Scientist: The target is a bacterial lactonase family protein, possibly just one domain: MTISDADARPRAVLGYLPDGTTNLVFADAQGTSRAVVGVEPDGSTHALFSDRAGKIRTLVGVGADGVPSVSVLNENQGGGSPEAP

The starting binder is an antibody Fv, with each chain numbered sequentially: VH: QVQLQQSGPELVRPGVSVKISCKGSGYDFQISNMHWVKQSHAESLEWIGVIKPIDSETNYNQKFKDKATMTVDISSSTAYLELARLTSEDSAIYYCARSAYFSSVMMYWGQGTLVTVSS VL: DIVMTQTPKFLLVSAGDKVTITCKASQSIGKYITWYQQKPGQSPKLLIYYADKRFTGVPDRFTGSGYGTDFTFTISTVQAEDLAVYFCQQSYSSPATFGGGTKVEIK

Predicted starting complex, target first:
């Protein structure tokens, strides 16, 4: 399921990935994935947020064992954007 | 389909190094963890360590700290295991395995890479 | 390191039999135990995580139970395709450690 803006750019995608993850991805007007919420096939969860350059800066989630965790990353650590539509 | 595609078999002499690759596809490589496991024979599995691709943070089994080096290349979705100063005791099948970012459950495994150290 | 003592090492059974495999941890690991299946010539496959949770696509004849130090893995009605080596693994404390494996042969 995809929600698009007036220029037909994807802005929100609800998906089921090949690895069995279900997620909701939000992209900005430049096509950069900025926010993701997902559930992995082992039942673990995550929410992650990227800056305008596509660098992941914050991850929060709960592991398959029920343990909550938070990761905060600077612009040199975050890699690329989460997978987008 | 999740796929962890490992490099092919290695036949090497004692004392050299080998570098094994593991290319991940069908999932978000950078927001997951990559584990490495050694299988010396059918009933011997040993955990080598784990690397987080997003920041290259590693956690090694102390037994392998001076033997193994784990690295990643996010742009190619590839994890690497380098084994140094090989001896016959390093002959084994080496697997990569993927877990979710906040989990250590190894959900998907590569096909394995056979390393044979010959005299 | 936490030692995982897995028994038995070998089982020869008939199709339809119940298979029971146990792992004992050298200290309490709560429910942080995982069970893998490795068929001949294949890589390990995840069956059970967090002691009793079946992974996606795993048939319901495979079950796990236990808490603390004593854990049980069961195949309720073994089938020919279940011929494999089975491993337990703890993830409570680094380094993760595996049991010695149980080879299950049919007939």
């Amino acid at each position: 399921m995809t929600i698009s803006d007036a220029d037909a750019r994807p802005r929100a995608v609800l998906g089921y990935l090949p690895d069995g993850t279900t997620n909701l991805v939000f992209a900005d007007a430049q096509g950069t994935s900025r926010a993701v919420v997902g559930v992995e096939p082992d039942g673990s969860t995550h929410a992650l947020f990227s800056d305008r350059a596509g660098k992941i800066r914050t991850l929060v989630g709960v592991g398959a064992d029920g343990v909550p965790s938070v990761s905060v990353l600077n612009e040199n650590q975050g890699g690329g954007s989460p997978e987008a539509p | 389909q999740v796929q962890l595609q490992q490099s092919g078999p290695e036949l090497v002499r004692p004392g050299v190094s080998v570098k094994i690759s593991c290319k991940g596809s069908g999932y978000d490589f950078q927001i997951s963890n990559m584990h490495w496991v050694k299988q010396s024979h059918a009933e011997s599995l040993e955990w080598i360590g784990v690397i987080k691709p997003i920041d290259s943070e590693t956690n090694y089994n102390q037994k392998f700290k001076d033997k193994a080096t784990m690295t990643v290349d996010i742009s190619s979705s590839t994890a690497y295991l380098e084994l140094a100063r090989l001896t016959s005791e390093d002959s084994a099948i080496y697997y990569c395995a993927r877990s979710a970012y906040f989990s250590s459950v190894m959900m998907y495994w590569g096909q394995g890479t056979l390393v044979t150290v010959s005299s | 390191d936490i030692v995982m003592t897995q028994t038995p090492k070998f089982l020869l059974v008939s199709a339809g039999d119940k298979v029971t495999i146990t792992c004992k941890a050298s200290q309490s690991i709560g429910k942080y135990i995982t069970w893998y299946q490795q068929k001949p010539g294949q890589s390990p496959k995840l069956l059970i995580y967090y002691a009793d949770k079946r992974f996606t696509g795993v048939p319901d004849r495979f079950t796990g139970s236990g808490y603390g130090t004593d854990f049980t893995f069961t195949i309720s009605t073994v089938q020919a395709e279940d011929l494999a080596v089975y491993f337990c693994q703890q993830s409570y404390s680094s380094p993760a450690t595996f049991g010695g494996g149980t080879k299950v042969e049919i007939k």

How does it sit?

Colleague: Every structure and binding effect here is computed, not measured. Heavy-chain CDR-H3 lies across the target's strands, with Tyr101 and Phe102 against target Leu59. The light chain meets target loops around Asp42 and Asp65. This design is our first parent, and a candidate replaces the parent only if predicted to bind better.

Scientist: Heavy-chain Arg98 forms salt bridges with target Asp19 and Glu40. Does Arg98 to Lys strengthen binding?

Colleague: No, predicted binding roughly matches the parent's. Lysine keeps only the Asp19 bridge, so that one may suffice.

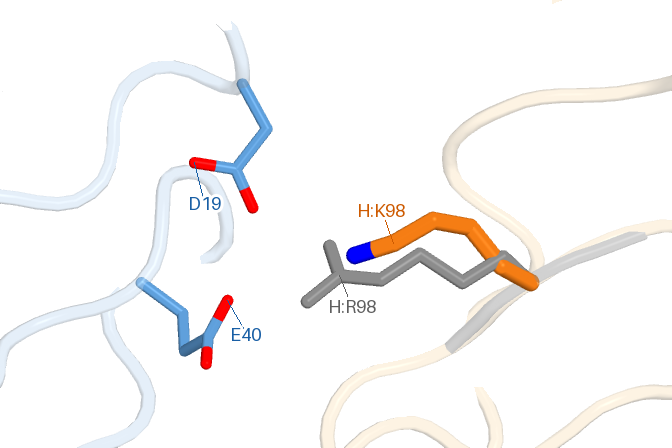
Heavy-chain Arg98 to Lys near target Asp19 and Glu40, with the old side chain gray, the new one orange and target residues blue. Only one of the repeated predictions is pictured each time, with dashes for its possible hydrogen bonds; the text counts only contacts that most of the models share.

Scientist: Heavy-chain Ile31 rests on target Leu48, and light-chain Tyr32 on target Asp65. Is a candidate with Ile31 to Asp and Tyr32 to Leu a worse binder?

Colleague: Yes, it is predicted to be far worse, with no reliable pose. A charge against leucine could be costly, though either mutation may be responsible.

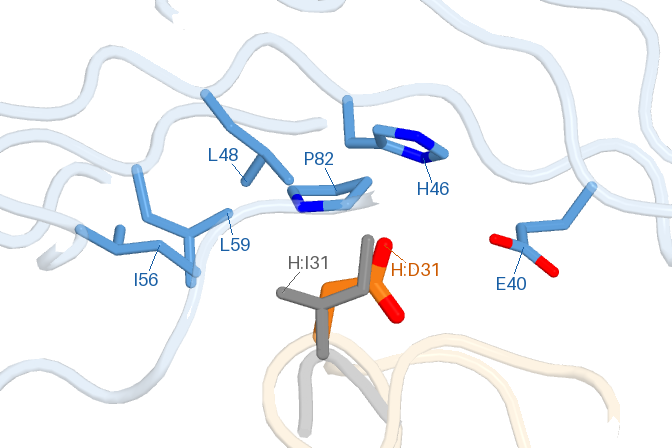
Heavy-chain Ile31 to Asp near target His46, Leu48 and Leu59.

Scientist: Heavy-chain Gln30 touches target Gly79 and hydrogen-bonds to Gly80's backbone, while heavy-chain Met107 contacts target Pro41 and Asp42. Evaluate Gln30 to Glu with Met107 to Leu.

Colleague: Predicted affinity increases, making this the parent. Glu30 moves onto target Ile56, and Leu107 keeps only Asp42. Heavy-chain Ile31 adds target His46, and light-chain Lys31 bonds to the backbone of target Asp65. The fit may be better overall, but neither mutation can be credited alone.

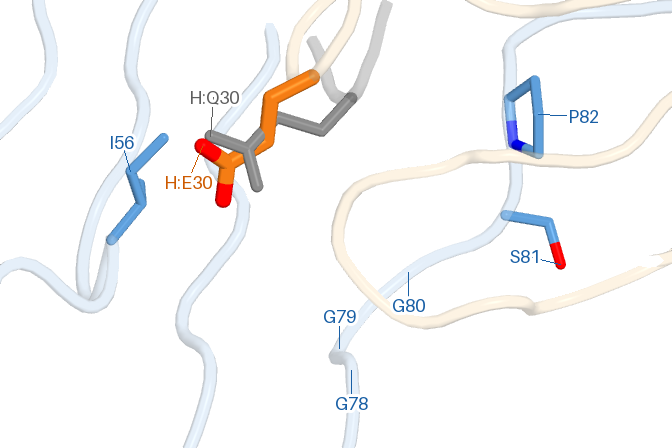
Heavy-chain Gln30 to Glu near target Ile56, Gly79 and Gly80.

Scientist: Heavy-chain Ile54 sits against target Ile56 and Leu73. Does Ile54 to Val, with heavy-chain Leu107 to Gln beside target Asp42, improve binding?

Colleague: No, predicted binding weakens sharply, and the pose is uncertain. One mutation trims a hydrophobic side chain and the other makes one polar; this pair cannot separate their effects.

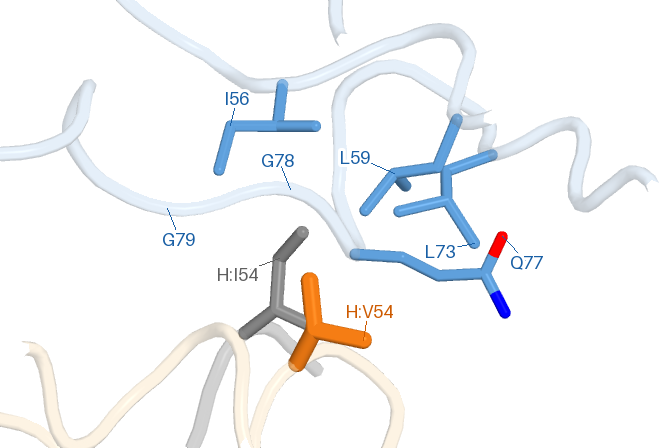
Heavy-chain Ile54 to Val near target Ile56 and Leu73.

Scientist: Heavy-chain Ala100 touches target Glu40, and Tyr101 covers target Leu59 and hydrogen-bonds to Ser71. Is binding worse with both mutated to Thr, plus heavy-chain Lys52 to Asn and light-chain Gly30 to Arg, where neither has steady contact?

Colleague: Yes, far worse in the prediction, without a dependable pose. Losing the tyrosine's ring and reach is one plausible cause among four mutations.

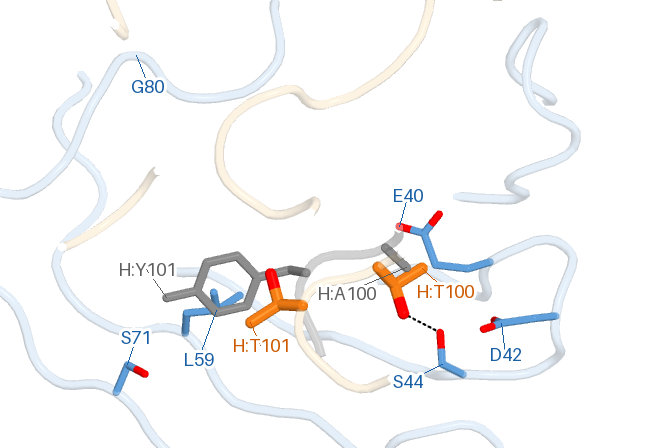
Heavy-chain Ala100 to Thr and Tyr101 to Thr near target Glu40, Leu59 and Ser71.

Scientist: Evaluate heavy-chain Asn33 to Arg, Ala100 to Arg and Leu107 to Tyr, with light-chain Tyr49 to Asn. Asn33 has no steady contact, Ala100 meets target Glu40, and the other two meet target Asp42, Tyr49 bonding to its backbone.

Colleague: Predicted affinity falls steeply, and no convincing pose emerges. Arginine might seem suited to this acidic patch, but larger side chains may crowd it, and asparagine may not reach Asp42.

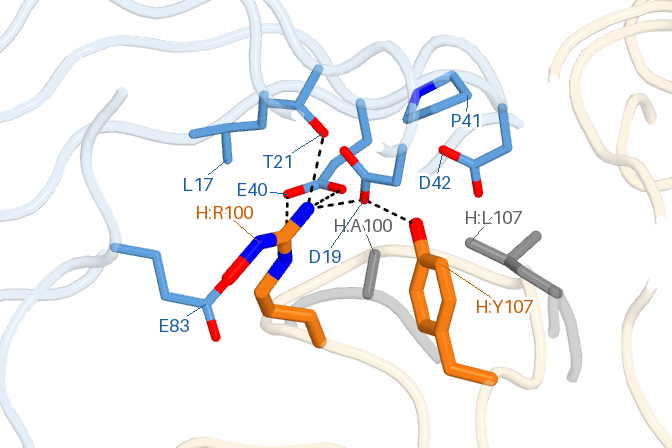
Heavy-chain Ala100 to Arg and Leu107 to Tyr near target Glu40, Pro41 and Asp42.

Scientist: Light-chain Tyr50 lies on target Ala64 and Asp65, and light-chain Thr56 grazes target Pro41. Do Tyr50 to Arg and Thr56 to Ser strengthen binding, alongside heavy-chain Asp28 to Ser and light-chain Tyr92 to Phe, both at positions without steady contact?

Colleague: No, modelled binding weakens and the pose is unreliable. Perhaps a charge cannot replace the ring's packing, although Tyr50 is not tested alone.

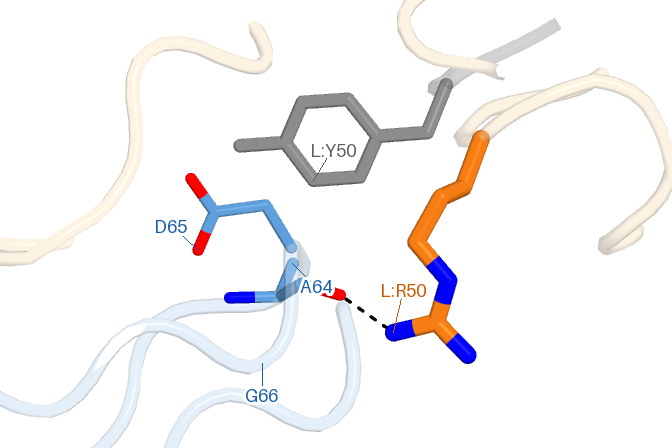
Light-chain Tyr50 to Arg near target Ala64 and Asp65.

Scientist: Heavy-chain Tyr27 leans on target Asp19, and Leu107 on target Asp42. Is Tyr27 to Asn with Leu107 to Arg worse?

Colleague: Yes, it is predicted to be much worse, with no trustworthy pose. Both swap a packing side chain for a polar one, which nearby acids apparently do not make up for.

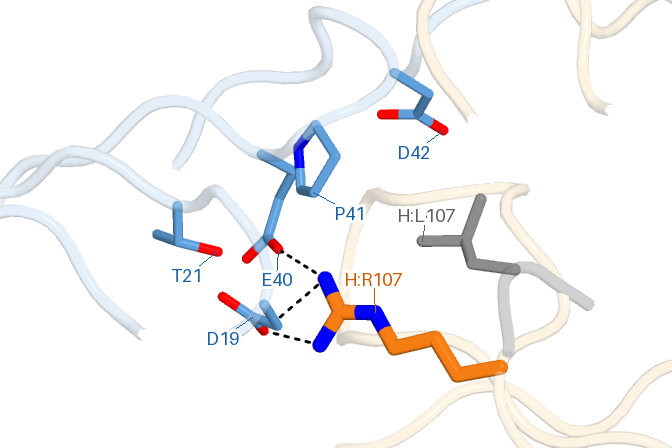
Heavy-chain Leu107 to Arg near target Glu40, Pro41 and Asp42.

Scientist: Evaluate heavy-chain Ser104 to Tyr with light-chain Pro95 to Phe. Neither original residue steadily touches the target.

Colleague: Computed affinity drops greatly, leaving no clear pose. Direct contacts don't explain it; the added rings might distort the CDR3 loops.

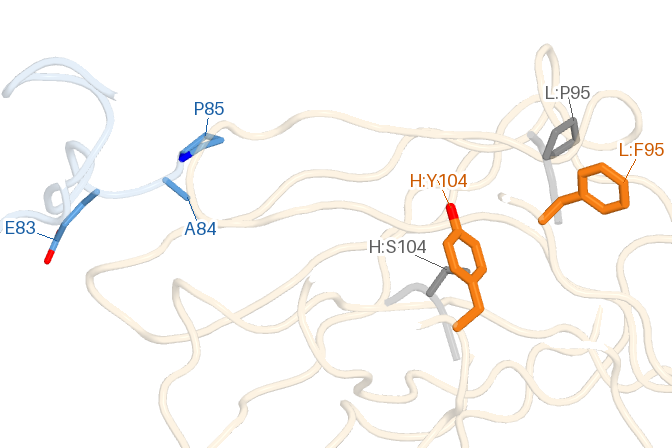
Heavy-chain Ser104 to Tyr and light-chain Pro95 to Phe, with target Glu83, Ala84 and Pro85.

Scientist: Heavy-chain Phe102 spans target His46, Leu59, Val60, Gly61 and Ser69. Heavy-chain Tyr27 and Tyr108 touch target Asp19, Tyr108 bonding to its backbone. Do Phe102 to Val, Tyr27 to Phe and Tyr108 to His improve binding, with Tyr92 to His at that noncontacting light-chain position?

Colleague: No, predicted binding weakens, and the pose shifts. Val102 reaches only target Val62 and Ser69. Phe27 keeps Asp19, but His108 loses it, heavy-chain Gly26 loses its backbone bond there, and His92 makes no steady contact. Reduced strand coverage and a looser hold on Asp19 probably both matter.

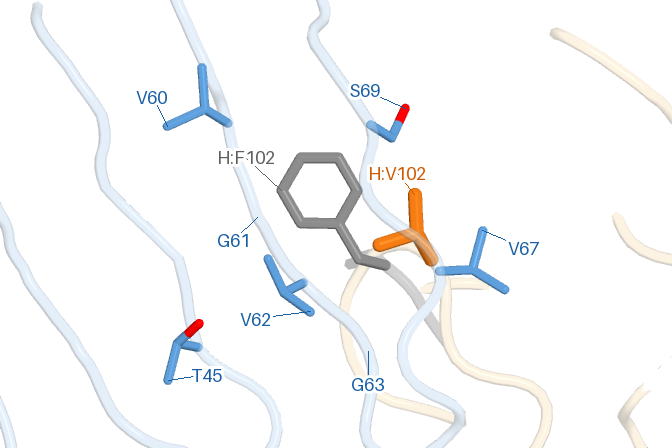
Heavy-chain Phe102 to Val near target Val60, Gly61, Val62 and Ser69.

Scientist: Heavy-chain Ile31 contacts target His46 and Leu48, and Leu107 still meets target Asp42. Is Ile31 to Phe with Leu107 to Ile worse?

Colleague: Yes, far worse by prediction, with the pose unresolved. Both remain hydrophobic, so size or branching may matter at one or both sites.

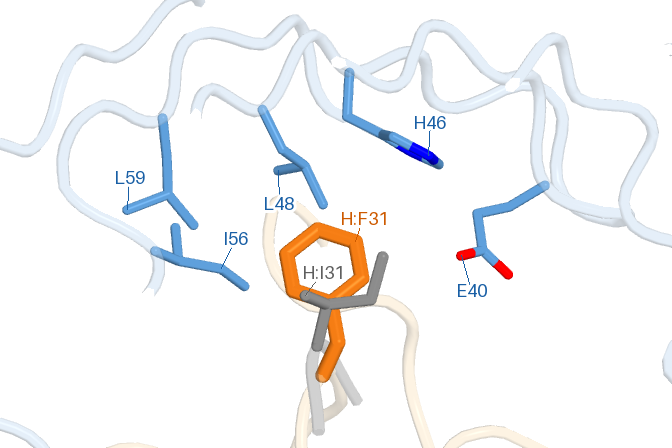
Heavy-chain Ile31 to Phe near target His46, Leu48 and Leu59.

Scientist: Evaluate heavy-chain Lys52 to Asn, Asp55 to Asn and Ala100 to Thr, with light-chain Ser91 to Asp. Asp55 brushes target Leu73, Gln77 and Gly78, Ala100 touches target Glu40, and the others lack steady contacts.

Colleague: Predicted affinity decreases sharply, with no credible pose. The Lys52 and Ala100 mutations also appeared together in an earlier large loss, making either a suspect.

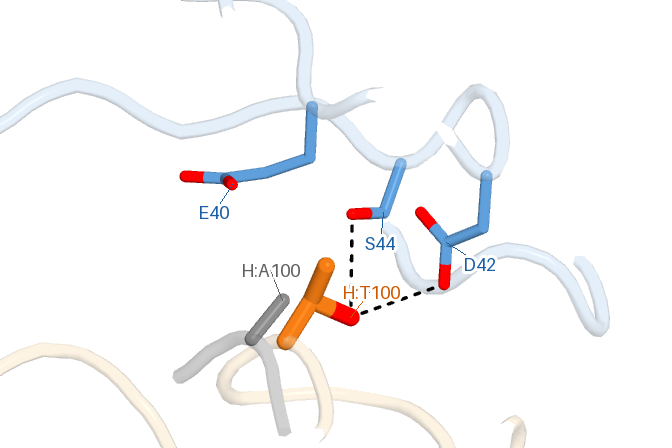
Heavy-chain Ala100 to Thr near target Glu40, Asp42 and Ser44.

Scientist: Does light-chain Ser91 to Asp alone, at that noncontacting position, strengthen binding?

Colleague: No, predicted binding is about level with the parent's. Asp91 makes no steady contact either, and light-chain contacts with target Ala64 and Asp65 thin out at little apparent cost. By itself it cannot explain the previous loss.

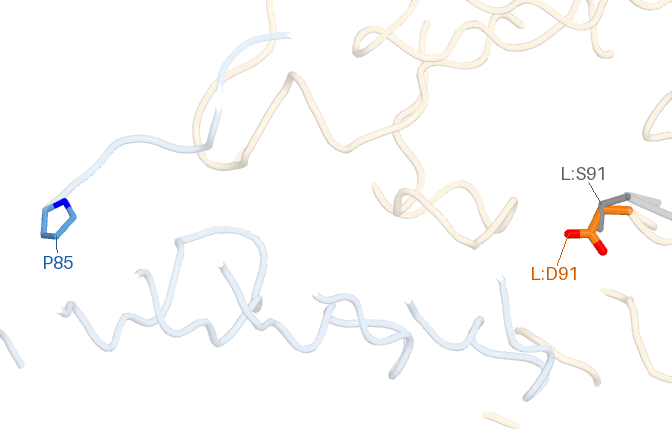
Light-chain Ser91 to Asp, with target Pro85.

Scientist: Is heavy-chain Ile54 to Val alone worse, given the isoleucine's contacts with target Ile56 and Leu73?

Colleague: No, it is predicted to be far better and becomes the parent. Valine keeps both contacts, heavy-chain Asp55 settles on target Leu73, and heavy-chain Val2 gains target Pro18. The smaller side chain may allow closer seating. This also implicates Leu107 to Gln in the earlier pair's loss.

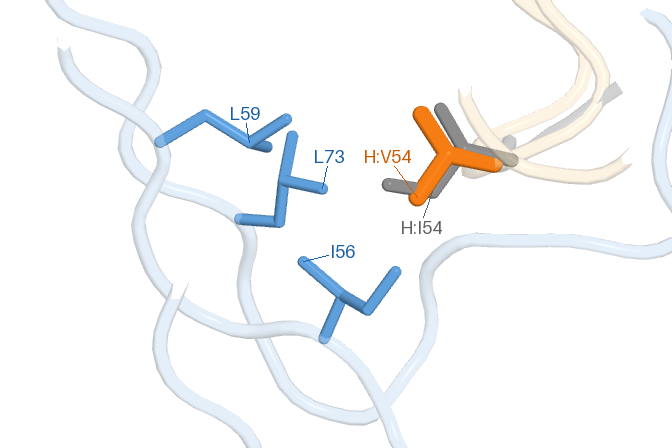
Heavy-chain Ile54 to Val near target Ile56, Leu59 and Leu73.

Scientist: Evaluate heavy-chain Val105 to Ile, where the valine has no steady contact.

Colleague: There is no discernible effect on predicted affinity, so the parent stays. Isoleucine just skims target Asp42 and Ala64, probably too lightly to matter, and light-chain Lys31 loses its bond to target Asp65.

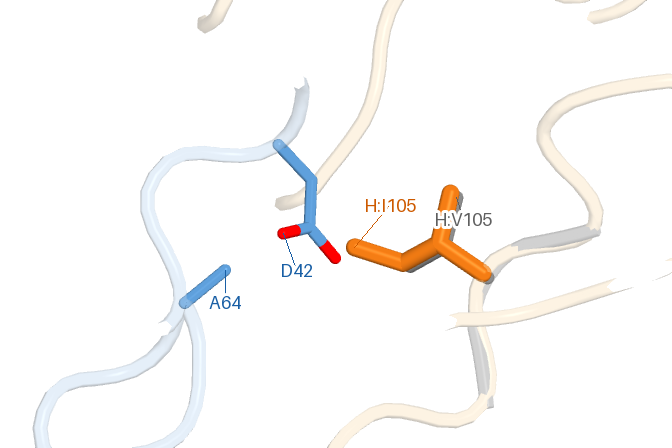
Heavy-chain Val105 to Ile near target Asp42 and Ala64.

Scientist: Heavy-chain Asp55 now contacts target Leu73 and Gln77 and forms a backbone bond with Gly78, while heavy-chain Ala100 touches target Glu40. Do Asp55 to Asn and Ala100 to Thr strengthen binding, with heavy-chain Ser56 to Asp and light-chain Gly30 to Arg at noncontacting positions?

Colleague: Yes, stronger binding is predicted, and all four carry forward. Thr100 keeps Glu40 and hydrogen-bonds to target Asp42 and Ser44, while heavy-chain Ser103 loses its Asp42 bond and Phe102 leaves target His46. Asn55 only grazes target Leu73 and Asn74; Asp56 and Arg30 lack steady contacts. Threonine's hydroxyl plausibly helps, though it is not isolated. Both earlier losses containing Thr100 also carried Lys52 to Asn, which now looks more suspect, although the parent differed.

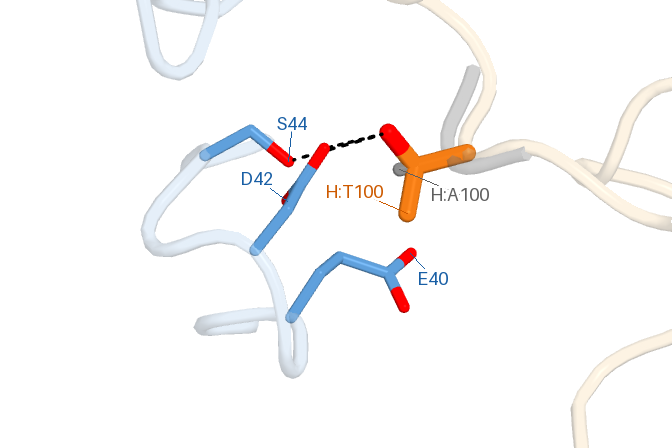
Heavy-chain Ala100 to Thr near target Glu40, Asp42 and Ser44.

Scientist: Which design is best overall?

Colleague: That last candidate, predicted to bind far better than the start, with a confidently modelled interface. It carries heavy-chain Glu30, Val54, Asn55, Asp56, Thr100 and Leu107, and light-chain Arg30.

Its sequence is: VH: QVQLQQSGPELVRPGVSVKISCKGSGYDFEISNMHWVKQSHAESLEWIGVIKPVNDETNYNQKFKDKATMTVDISSSTAYLELARLTSEDSAIYYCARSTYFSSVMLYWGQGTLVTVSS VL: DIVMTQTPKFLLVSAGDKVTITCKASQSIRKYITWYQQKPGQSPKLLIYYADKRFTGVPDRFTGSGYGTDFTFTISTVQAEDLAVYFCQQSYSSPATFGGGTKVEIK

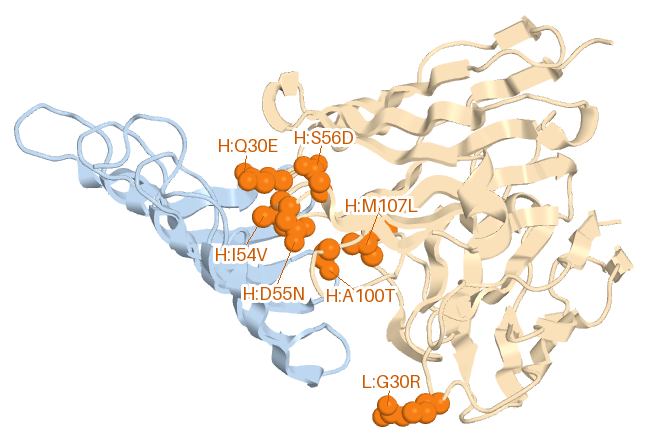
The final complex, with the target pale blue, the binder pale orange and side chains that differ from the start as orange spheres.

Scientist: What does this target want from a binder?

Colleague: The predictions favor hydrophobic cover for its strands: heavy-chain aromatics at 101 and 102 around target Leu59, isoleucine at 31 against target Leu48, and a compact valine at 54 against target Ile56 and Leu73, the clearest single gain.

Along the target's acidic edge, they favor a positive charge at heavy-chain 98 for Asp19, a small hydroxyl-bearing residue at 100 for Asp42 and Ser44, and leucine at 107. Heavy-chain Tyr27 and Tyr108 hold target Asp19, while light-chain Tyr32, Tyr49 and Tyr50 cover the target's Asp42 and Asp65 loops.

They argue against glutamine at heavy-chain 107. More tentatively, since these mutations came in groups, they disfavor shrinking the contact aromatics, putting charge or bulk at heavy-chain 31, replacing heavy-chain Lys52, adding large rings to the CDR3 loops, and introducing arginine at contact positions merely because an acid is nearby.